# Nanobody replacements against a bacterial CENP-V/GFA domain-containing protein

The nanobody covered a mixed surface on its target, a bacterial CENP-V/GFA domain-containing protein. Strands, loops and helical segments presented acidic, basic and hydrophobic side chains, which the binder met with CDR2, CDR3 and part of its framework. All structures and outcomes here were computed predictions, and none was measured in an assay.

Target sequence: MRIFSGKCLCGQVQVSLRGEPLRVGICHCMDCRKESGSAFTFYGIWRADQFERTGDTSEFQGRCFCPGCGSRVFSVDAREAEVKLGILSDAPTSLKPSYELWIKRREPWLRPVEGAEQYQQDRERAADEGPVDTRY

Starting nanobody: EVQLVESGGGLVQPGGSLTLSCAASGSISRFHAMAWYRQAPGKKRELVAEIFRSGLILYMDSVKGRFTISRDNAKNSVYLQMNSLRAEDTAVYYCAAKESSIPDSKIDHWGQGTLVTVSS

Folding the sequences together gives this model.
């Protein structure tokens, strides 16, 4: 079983992740750019029961950050934990994105990650889920 | 569970306008995003417009400049103003809500849909 460890810039927020992530991605959307101060975010999604954390966080609209150093660290709900992979202790990580979201916002100097699915906006999960109207 | 109910669909001539409404049975202020999707016959459902809790608004390219999404947290409602309608805008329009800011999480709430027909 793999264990991933991470911490914020000042070290007071720490995370532990047990086992493989459900998915690893890159997102180029405007929110991700603004929250990171970067051209994109690189993140992994684990089940909430795979995720442990210590230290104090503040949050803005579900986005947890260290109040001492400002590091954007994770977002968690009842089902899943999104971890910003830049906080992992090992760099380079052994994690590779399998998809990129919002590629319409990708900087022209960034090349697509080889083998990663490319989505103009969010993944088309909504197209495959939800109600179907058969009246047509 | 929060219920979403769309209204305002109908038959309209090309170049006409319609306003779609999505009323929620509970508070929408905490939702990360609310959106309008549409599905035309034989096509995959597609995102039309999305409004984020942060205030970010996104449109699919073919509707930019013609459609406007807005949100009224006090009325727990989301709207889609559709102007300069075209035959290709004919579809069932669905309201959707995503509670979590986690990327690529599932849509938590869907409406039943309202039919918009653009025809002479």
């Amino acid at each position: 079983m793999r264990i991933f460890s991470g911490k914020c810039l000042c070290g007071q927020v720490q995370v532990s992740l047990r086992g493989e992530p459900l998915r690893v991605g890159i997102c180029h959307c405007m929110d991700c750019r603004k929250e990171s101060g970067s051209a994109f975010t690189f993140y992994g999604i684990w089940r909430a029961d795979q995720f442990e954390r210590t230290g104090d966080t503040s949050e803005f609209q579900g986005r947890c950050f260290c109040p001492g150093c400002g590091s954007r660290v994770f977002s968690v709900d009842a089902r899943e934990a999104e971890v910003k992979l830049g906080i992992l202790s090992d760099a380079p990580t052994s994690l590779k994105p399998s998809y990129e979201l919002w590629i319409k916002r990708r900087e022209p100097w960034l090349r697509p990650v080889e083998g990663a699915e490319q989505y103009q906006q969010d993944r088309e999960r909504a197209a495959d889920e939800g109600p179907v109207d058969t009246r047509y | 569970e929060v219920q979403l109910v769309e209204s305002g669909g109908g038959l309209v001539q090309p170049g006409g306008s319609l306003t779609l409404s999505c009323a929620a049975s509970g508070s929408i202020s905490r939702f990360h995003a609310m959106a309008w999707y549409r599905q035309a016959p034989g096509k995959k459902r597609e995102l039309v417009a999305e409004i984020f809790r942060s205030g970010l608004i996104l449109y699919m390219d073919s509707v930019k400049g013609r459609f406007t999404i807005s949100r009224d947290n006090a009325k727990n409602s989301v709207y889609l103003q559709m102007n300069s309608l075209r035959a290709e805008d004919t579809a069932v329009y669905y309201c959707a809500a995503k509670e979590s800011s986690i990327p690529d999480s599932k849509i938590d709430h869907w409406g039943q849909g309202t039919l918009v027909t653009v025809s002479s």

Numbering runs sequentially along each chain and follows no antibody scheme. Each variant was built on, and compared with, the best design so far, called the template.

## 1. L58→D

The binder's L58, in CDR2, rested against target W102. Replacing it with aspartate was predicted to strengthen binding greatly, and the variant became the template.

D58 stayed against W102, formed salt bridges with target K104 and R105, and hydrogen-bonded to target Q121. The backbone of binder Y59 also bonded to K104. A short polar side chain probably suited these polar surroundings better than leucine.

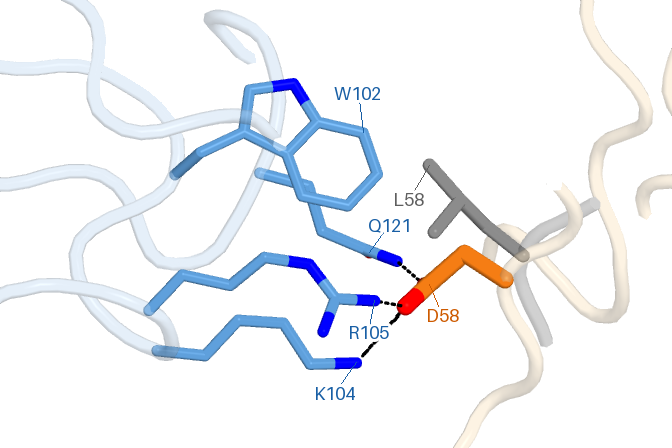
L58→D beside target W102, K104, R105 and Q121, with the old side chain gray, the new one orange and target residues blue. Throughout, dashed lines are the polar contacts of just the one model drawn; a bond that most other predictions lack is treated as absent in the text.

## 2. H32→Y

In CDR1, H32 only grazed target D31 and R63. With tyrosine there, the variant ranked lower and was set aside.

Y32 hydrogen-bonded to both residues, but binder I102 lost contact with target I45. The larger ring may have nudged CDR3 out of place, although the contacts gave no firm explanation.

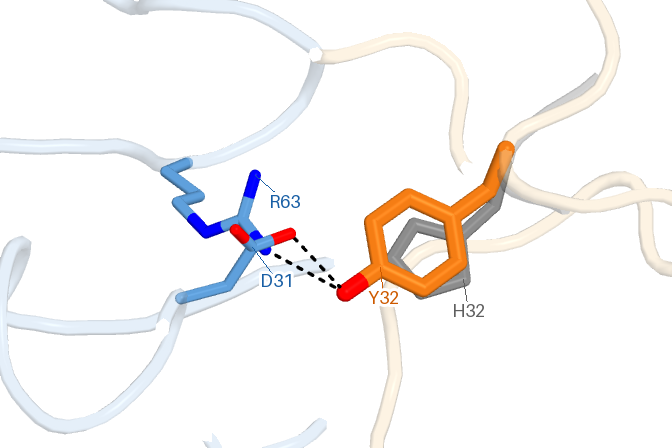
H32→Y with target D31 and R63.

## 3. D104→S

D104 in CDR3 formed salt bridges with target R23 and R123, lay against Y99 and R123, and bonded to R125 through its backbone. Computed binding went down with serine, so the template stayed.

S104 still touched Y99 and R123 but lost the salt bridges and the bond to R125. This cluster of arginines probably favored a negative charge.

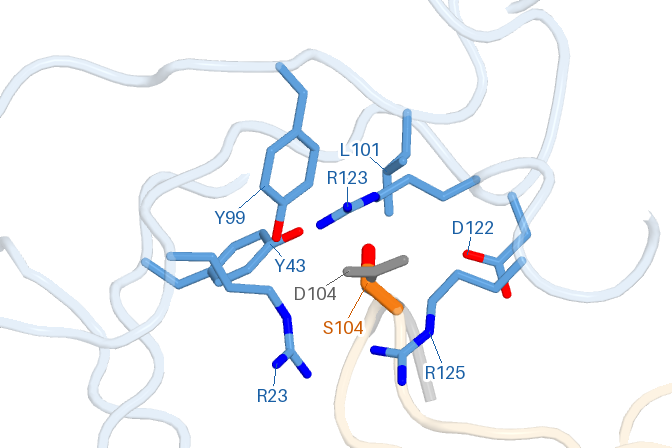
D104→S among target R23, Y99, R123 and R125.

## 4. F52→M/D104→E

F52 in CDR2 leaned on target W102, while binder D104 paired with target R23 and R123. The double replacement was predicted to weaken binding and was not kept.

M52 scarcely reached target D31. E104 kept a salt bridge only with R123 and came near the like charge of target D122, which lost its pairing with binder K98. Glutamate may have been too long, but either replacement could have caused the drop.

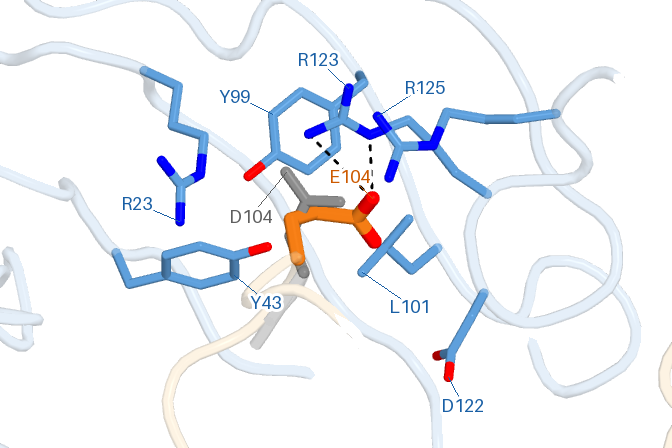
D104→E among target R23, Y99, L101, D122 and R123.

## 5. F52→R

The binder's F52, lying against target W102, was next replaced on its own with arginine. This variant ranked higher and became the template.

R52 reached target C29 and made a salt bridge with target D31. A long, positive side chain facing that carboxylate was apparently worth more than the aromatic contact.

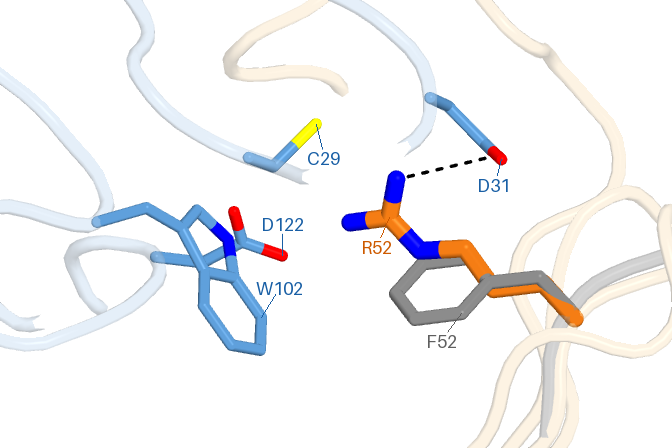
F52→R with target C29, D31, W102 and D122.

## 6. S100→A/I102→L

In CDR3, S100 hydrogen-bonded to target D77, and I102 nestled among target I45, S75, V76, D77, E80 and E82. Computed binding went down sharply when both were replaced, and the template was retained.

A100 could not make the hydrogen bond, and L102 no longer touched I45, V76 or D77. Leucine branches farther from the backbone than isoleucine and may have fitted poorly, though the two effects were not separated.

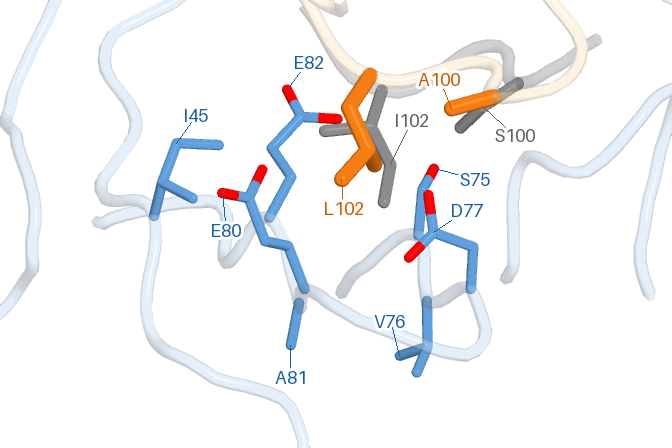
S100→A/I102→L with target I45, S75, V76, D77, E80 and E82.

## 7. D104→I

Isoleucine took the place of binder D104, which engaged target R23, Y99, R123 and R125. The variant ranked lower and was dropped.

The nanobody was modelled in a different orientation, with I104 against target S75, E80, A81 and E82. A hydrophobic side chain could not pair with the arginines, which plausibly removed an anchor for the earlier arrangement.

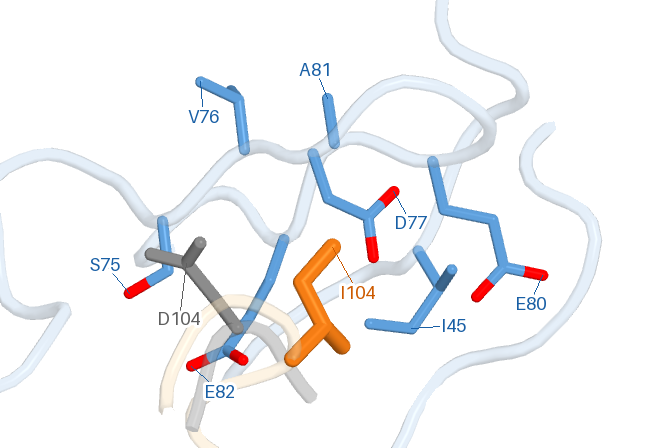
D104→I near target S75, E80, A81 and E82, with the old binder laid onto the new pose.

## 8. R52→G/D58→E

Within CDR2, R52 contacted target C29 and D31, while D58 engaged target W102, K104, R105 and Q121. Replacing both was predicted to weaken binding, so neither change was kept.

G52 made no lasting contact, and binder S54 lost its hydrogen bond to D31. E58 held on to W102 and R105 only. The lost interactions with D31 were a likely cost, but glutamate's share was unclear.

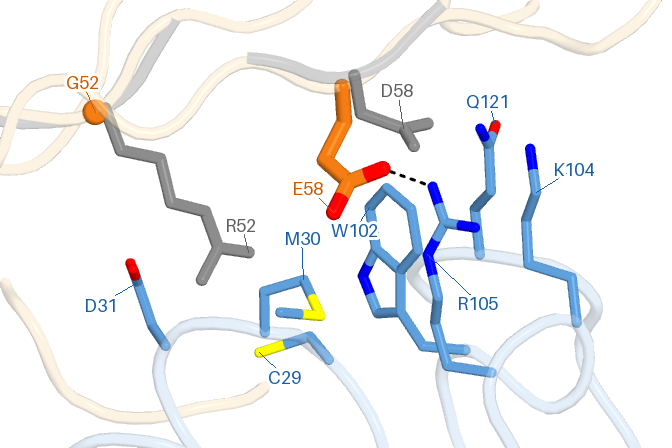
R52→G/D58→E with target C29, D31, W102, K104, R105 and Q121.

## 9. I102→V

The binder's I102, seated between target I45 and the stretch from S75 to E82, was shortened to valine. Computed binding held about level, and the template kept isoleucine.

V102 retained target I45, S75, V76 and E82 while giving up D77 and E80. Valine shares isoleucine's branching next to the backbone, which may have preserved the essential fit.

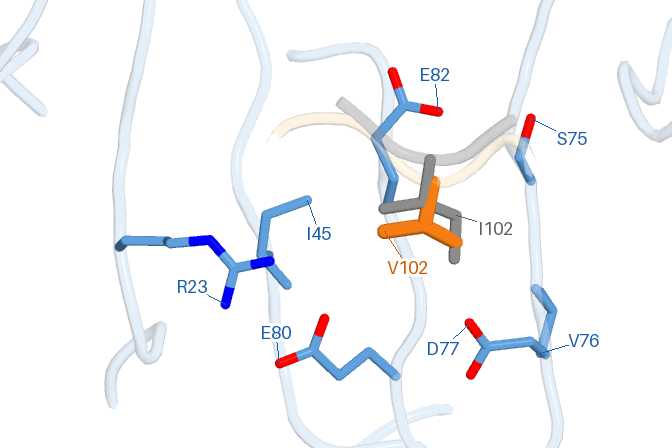
I102→V with target I45, S75, V76, D77, E80 and E82.

## 10. R52→E

This replacement reversed the charge of binder R52, which touched target C29 and paired with D31. The variant ranked far lower and was discarded.

E52 placed a negative charge beside D31, and the hydrogen bond from binder S54 to that residue disappeared. Exchanging attraction for repulsion probably accounted for much of the loss.

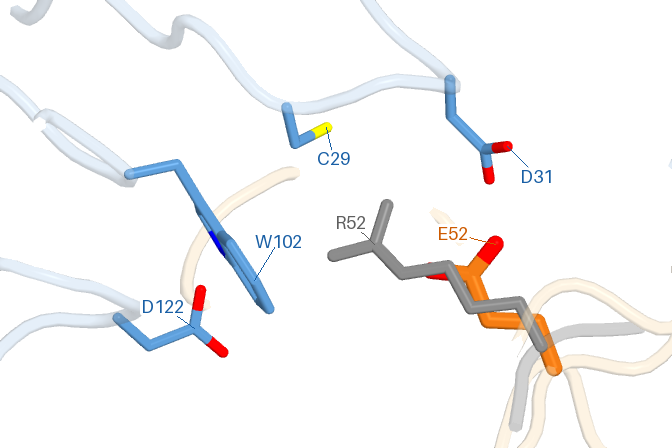
R52→E near target C29, D31, W102 and D122.

## 11. K106→N

K106 in CDR3 sat close to another positive charge, target R79. With asparagine there, the variant ranked about the same, and the template did not change.

N106 hydrogen-bonded to target R125 and touched A127. Neither these contacts nor removal of the like charge brought a clear gain, suggesting that the position mattered little.

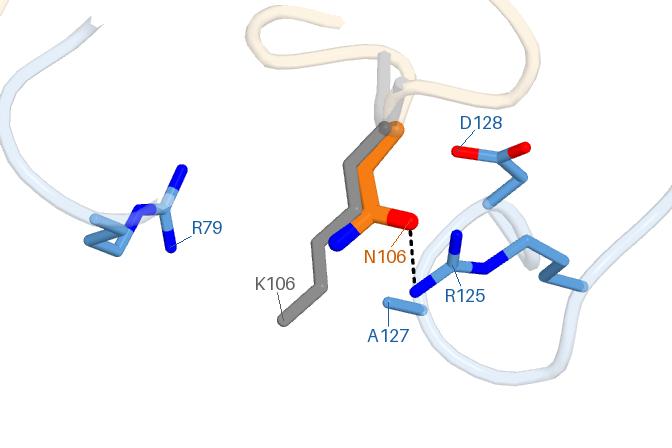
K106→N with target R79, R125, A127 and D128.

## 12. R52→Y

Tyrosine was tried in place of binder R52, the partner of target C29 and D31. It was predicted to weaken binding greatly, so arginine stayed.

Y52 lay against D31 but made no salt bridge and missed C29. A bulky neutral ring was presumably a poor partner for the carboxylate, though the contacts did not explain the size of the drop.

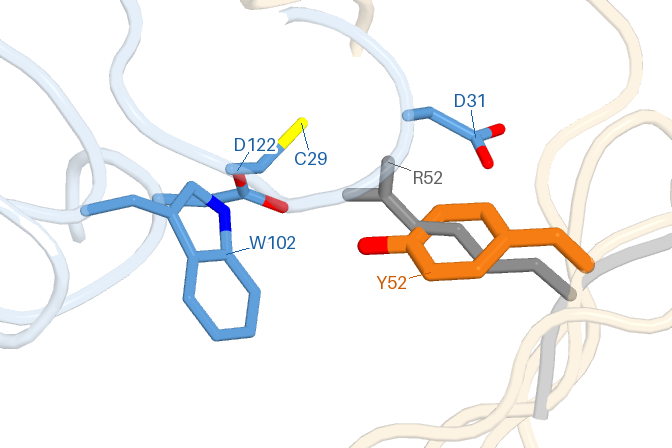
R52→Y beside target C29, D31, W102 and D122.

## 13. D58→N

The binder's D58 touched target W102 and made polar contacts with K104, R105 and Q121. Its neutral counterpart, asparagine, left computed binding about unchanged, and aspartate remained in the template.

N58 kept only the W102 contact, so the salt bridges appeared dispensable. Small size and polarity may have mattered more than charge, although new framework contacts with target G130 and R135 could have compensated.

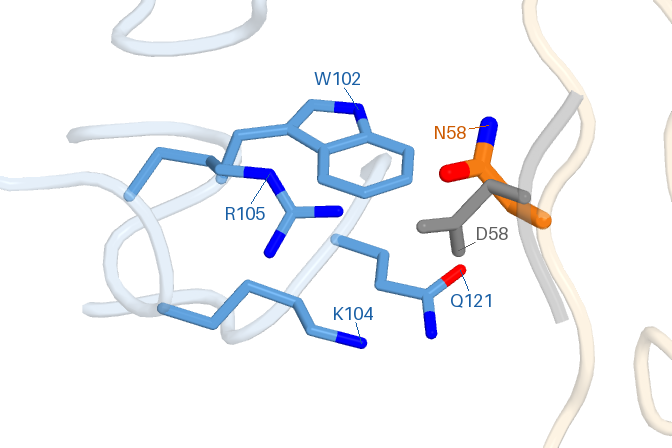
D58→N with target W102, K104, R105 and Q121.

## 14. L56→H/S101→V

L56 in CDR2 rested on target M30, D31 and K34, while S101 in CDR3 merely brushed target Q61, G62, R63 and S75. With both replaced, computed binding went up, and the variant became the template.

H56 touched only M30, whereas V101 settled against G62 and R63. Valine may have filled space that serine left open, but neither replacement was tested alone, so the credit belonged to the pair.

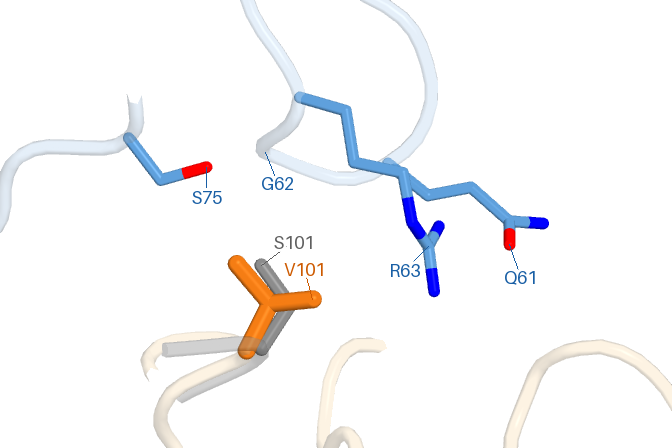
S101→V with target Q61, G62, R63 and S75.

## 15. H32→N

Asparagine replaced binder H32, which lay at the edge of contact with target D31 and R63. The variant ranked about level with the template and was not adopted.

N32 was similarly remote from both residues, and a few contacts shifted elsewhere. This peripheral position seemed to tolerate a smaller polar side chain.

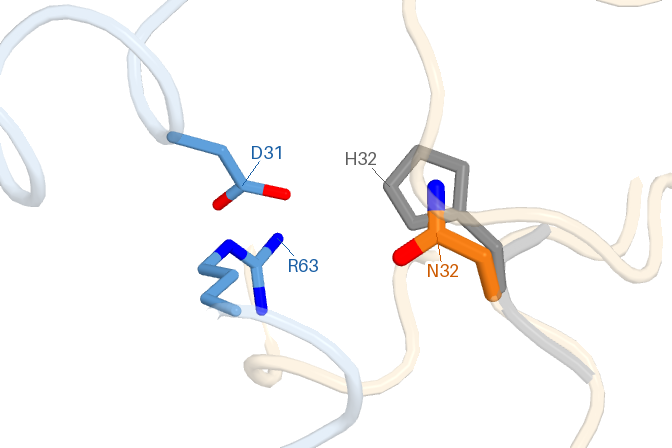
H32→N near target D31 and R63.

## 16. R52→G

In this template, binder R52 touched target C29 and formed salt bridges with both D31 and D122. Glycine, now the only replacement, was predicted to weaken binding and was not kept.

G52 had no stable contact with the target. This supported the inference that arginine contributed by reaching the acidic residues, and that its removal could have sufficed to lower variant 8.

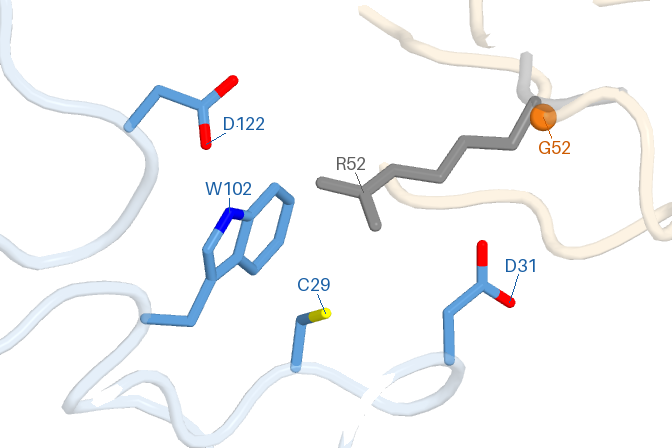
R52→G with target C29, D31, W102 and D122.

## The best design and what the predictions favored

Variant 14 was the best overall. It carried F52→R/L56→H/L58→D/S101→V and ranked far higher than the starting nanobody.

Final sequence: EVQLVESGGGLVQPGGSLTLSCAASGSISRFHAMAWYRQAPGKKRELVAEIRRSGHIDYMDSVKGRFTISRDNAKNSVYLQMNSLRAEDTAVYYCAAKESVIPDSKIDHWGQGTLVTVSS

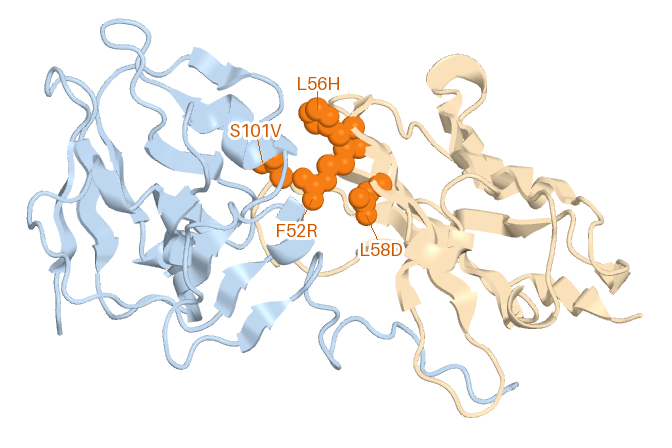
The final complex, with the target pale blue, the binder pale orange and the side chains that differ from the start as orange spheres.

CDR2 and CDR3 carried most of the modelled interface. In CDR2, the predictions favored arginine at binder position 52, facing target D31 and D122, and a short polar residue at 58, either aspartate or asparagine, beside target W102. In CDR3, they favored aspartate at 104 among target R23, R123 and R125, and isoleucine or valine at 102 against target I45 and V76. Binder H56 and V101 helped as a pair, while positions 32 and 106 accepted asparagine without benefit.

The replacements to avoid, by these predictions, were above all glutamate or tyrosine at 52, leucine at 58, and the combination S100→A/I102→L. Glycine at 52, serine or isoleucine at 104, the pair F52→M/D104→E, and tyrosine at 32 were also disfavored, the last despite its added hydrogen bonds.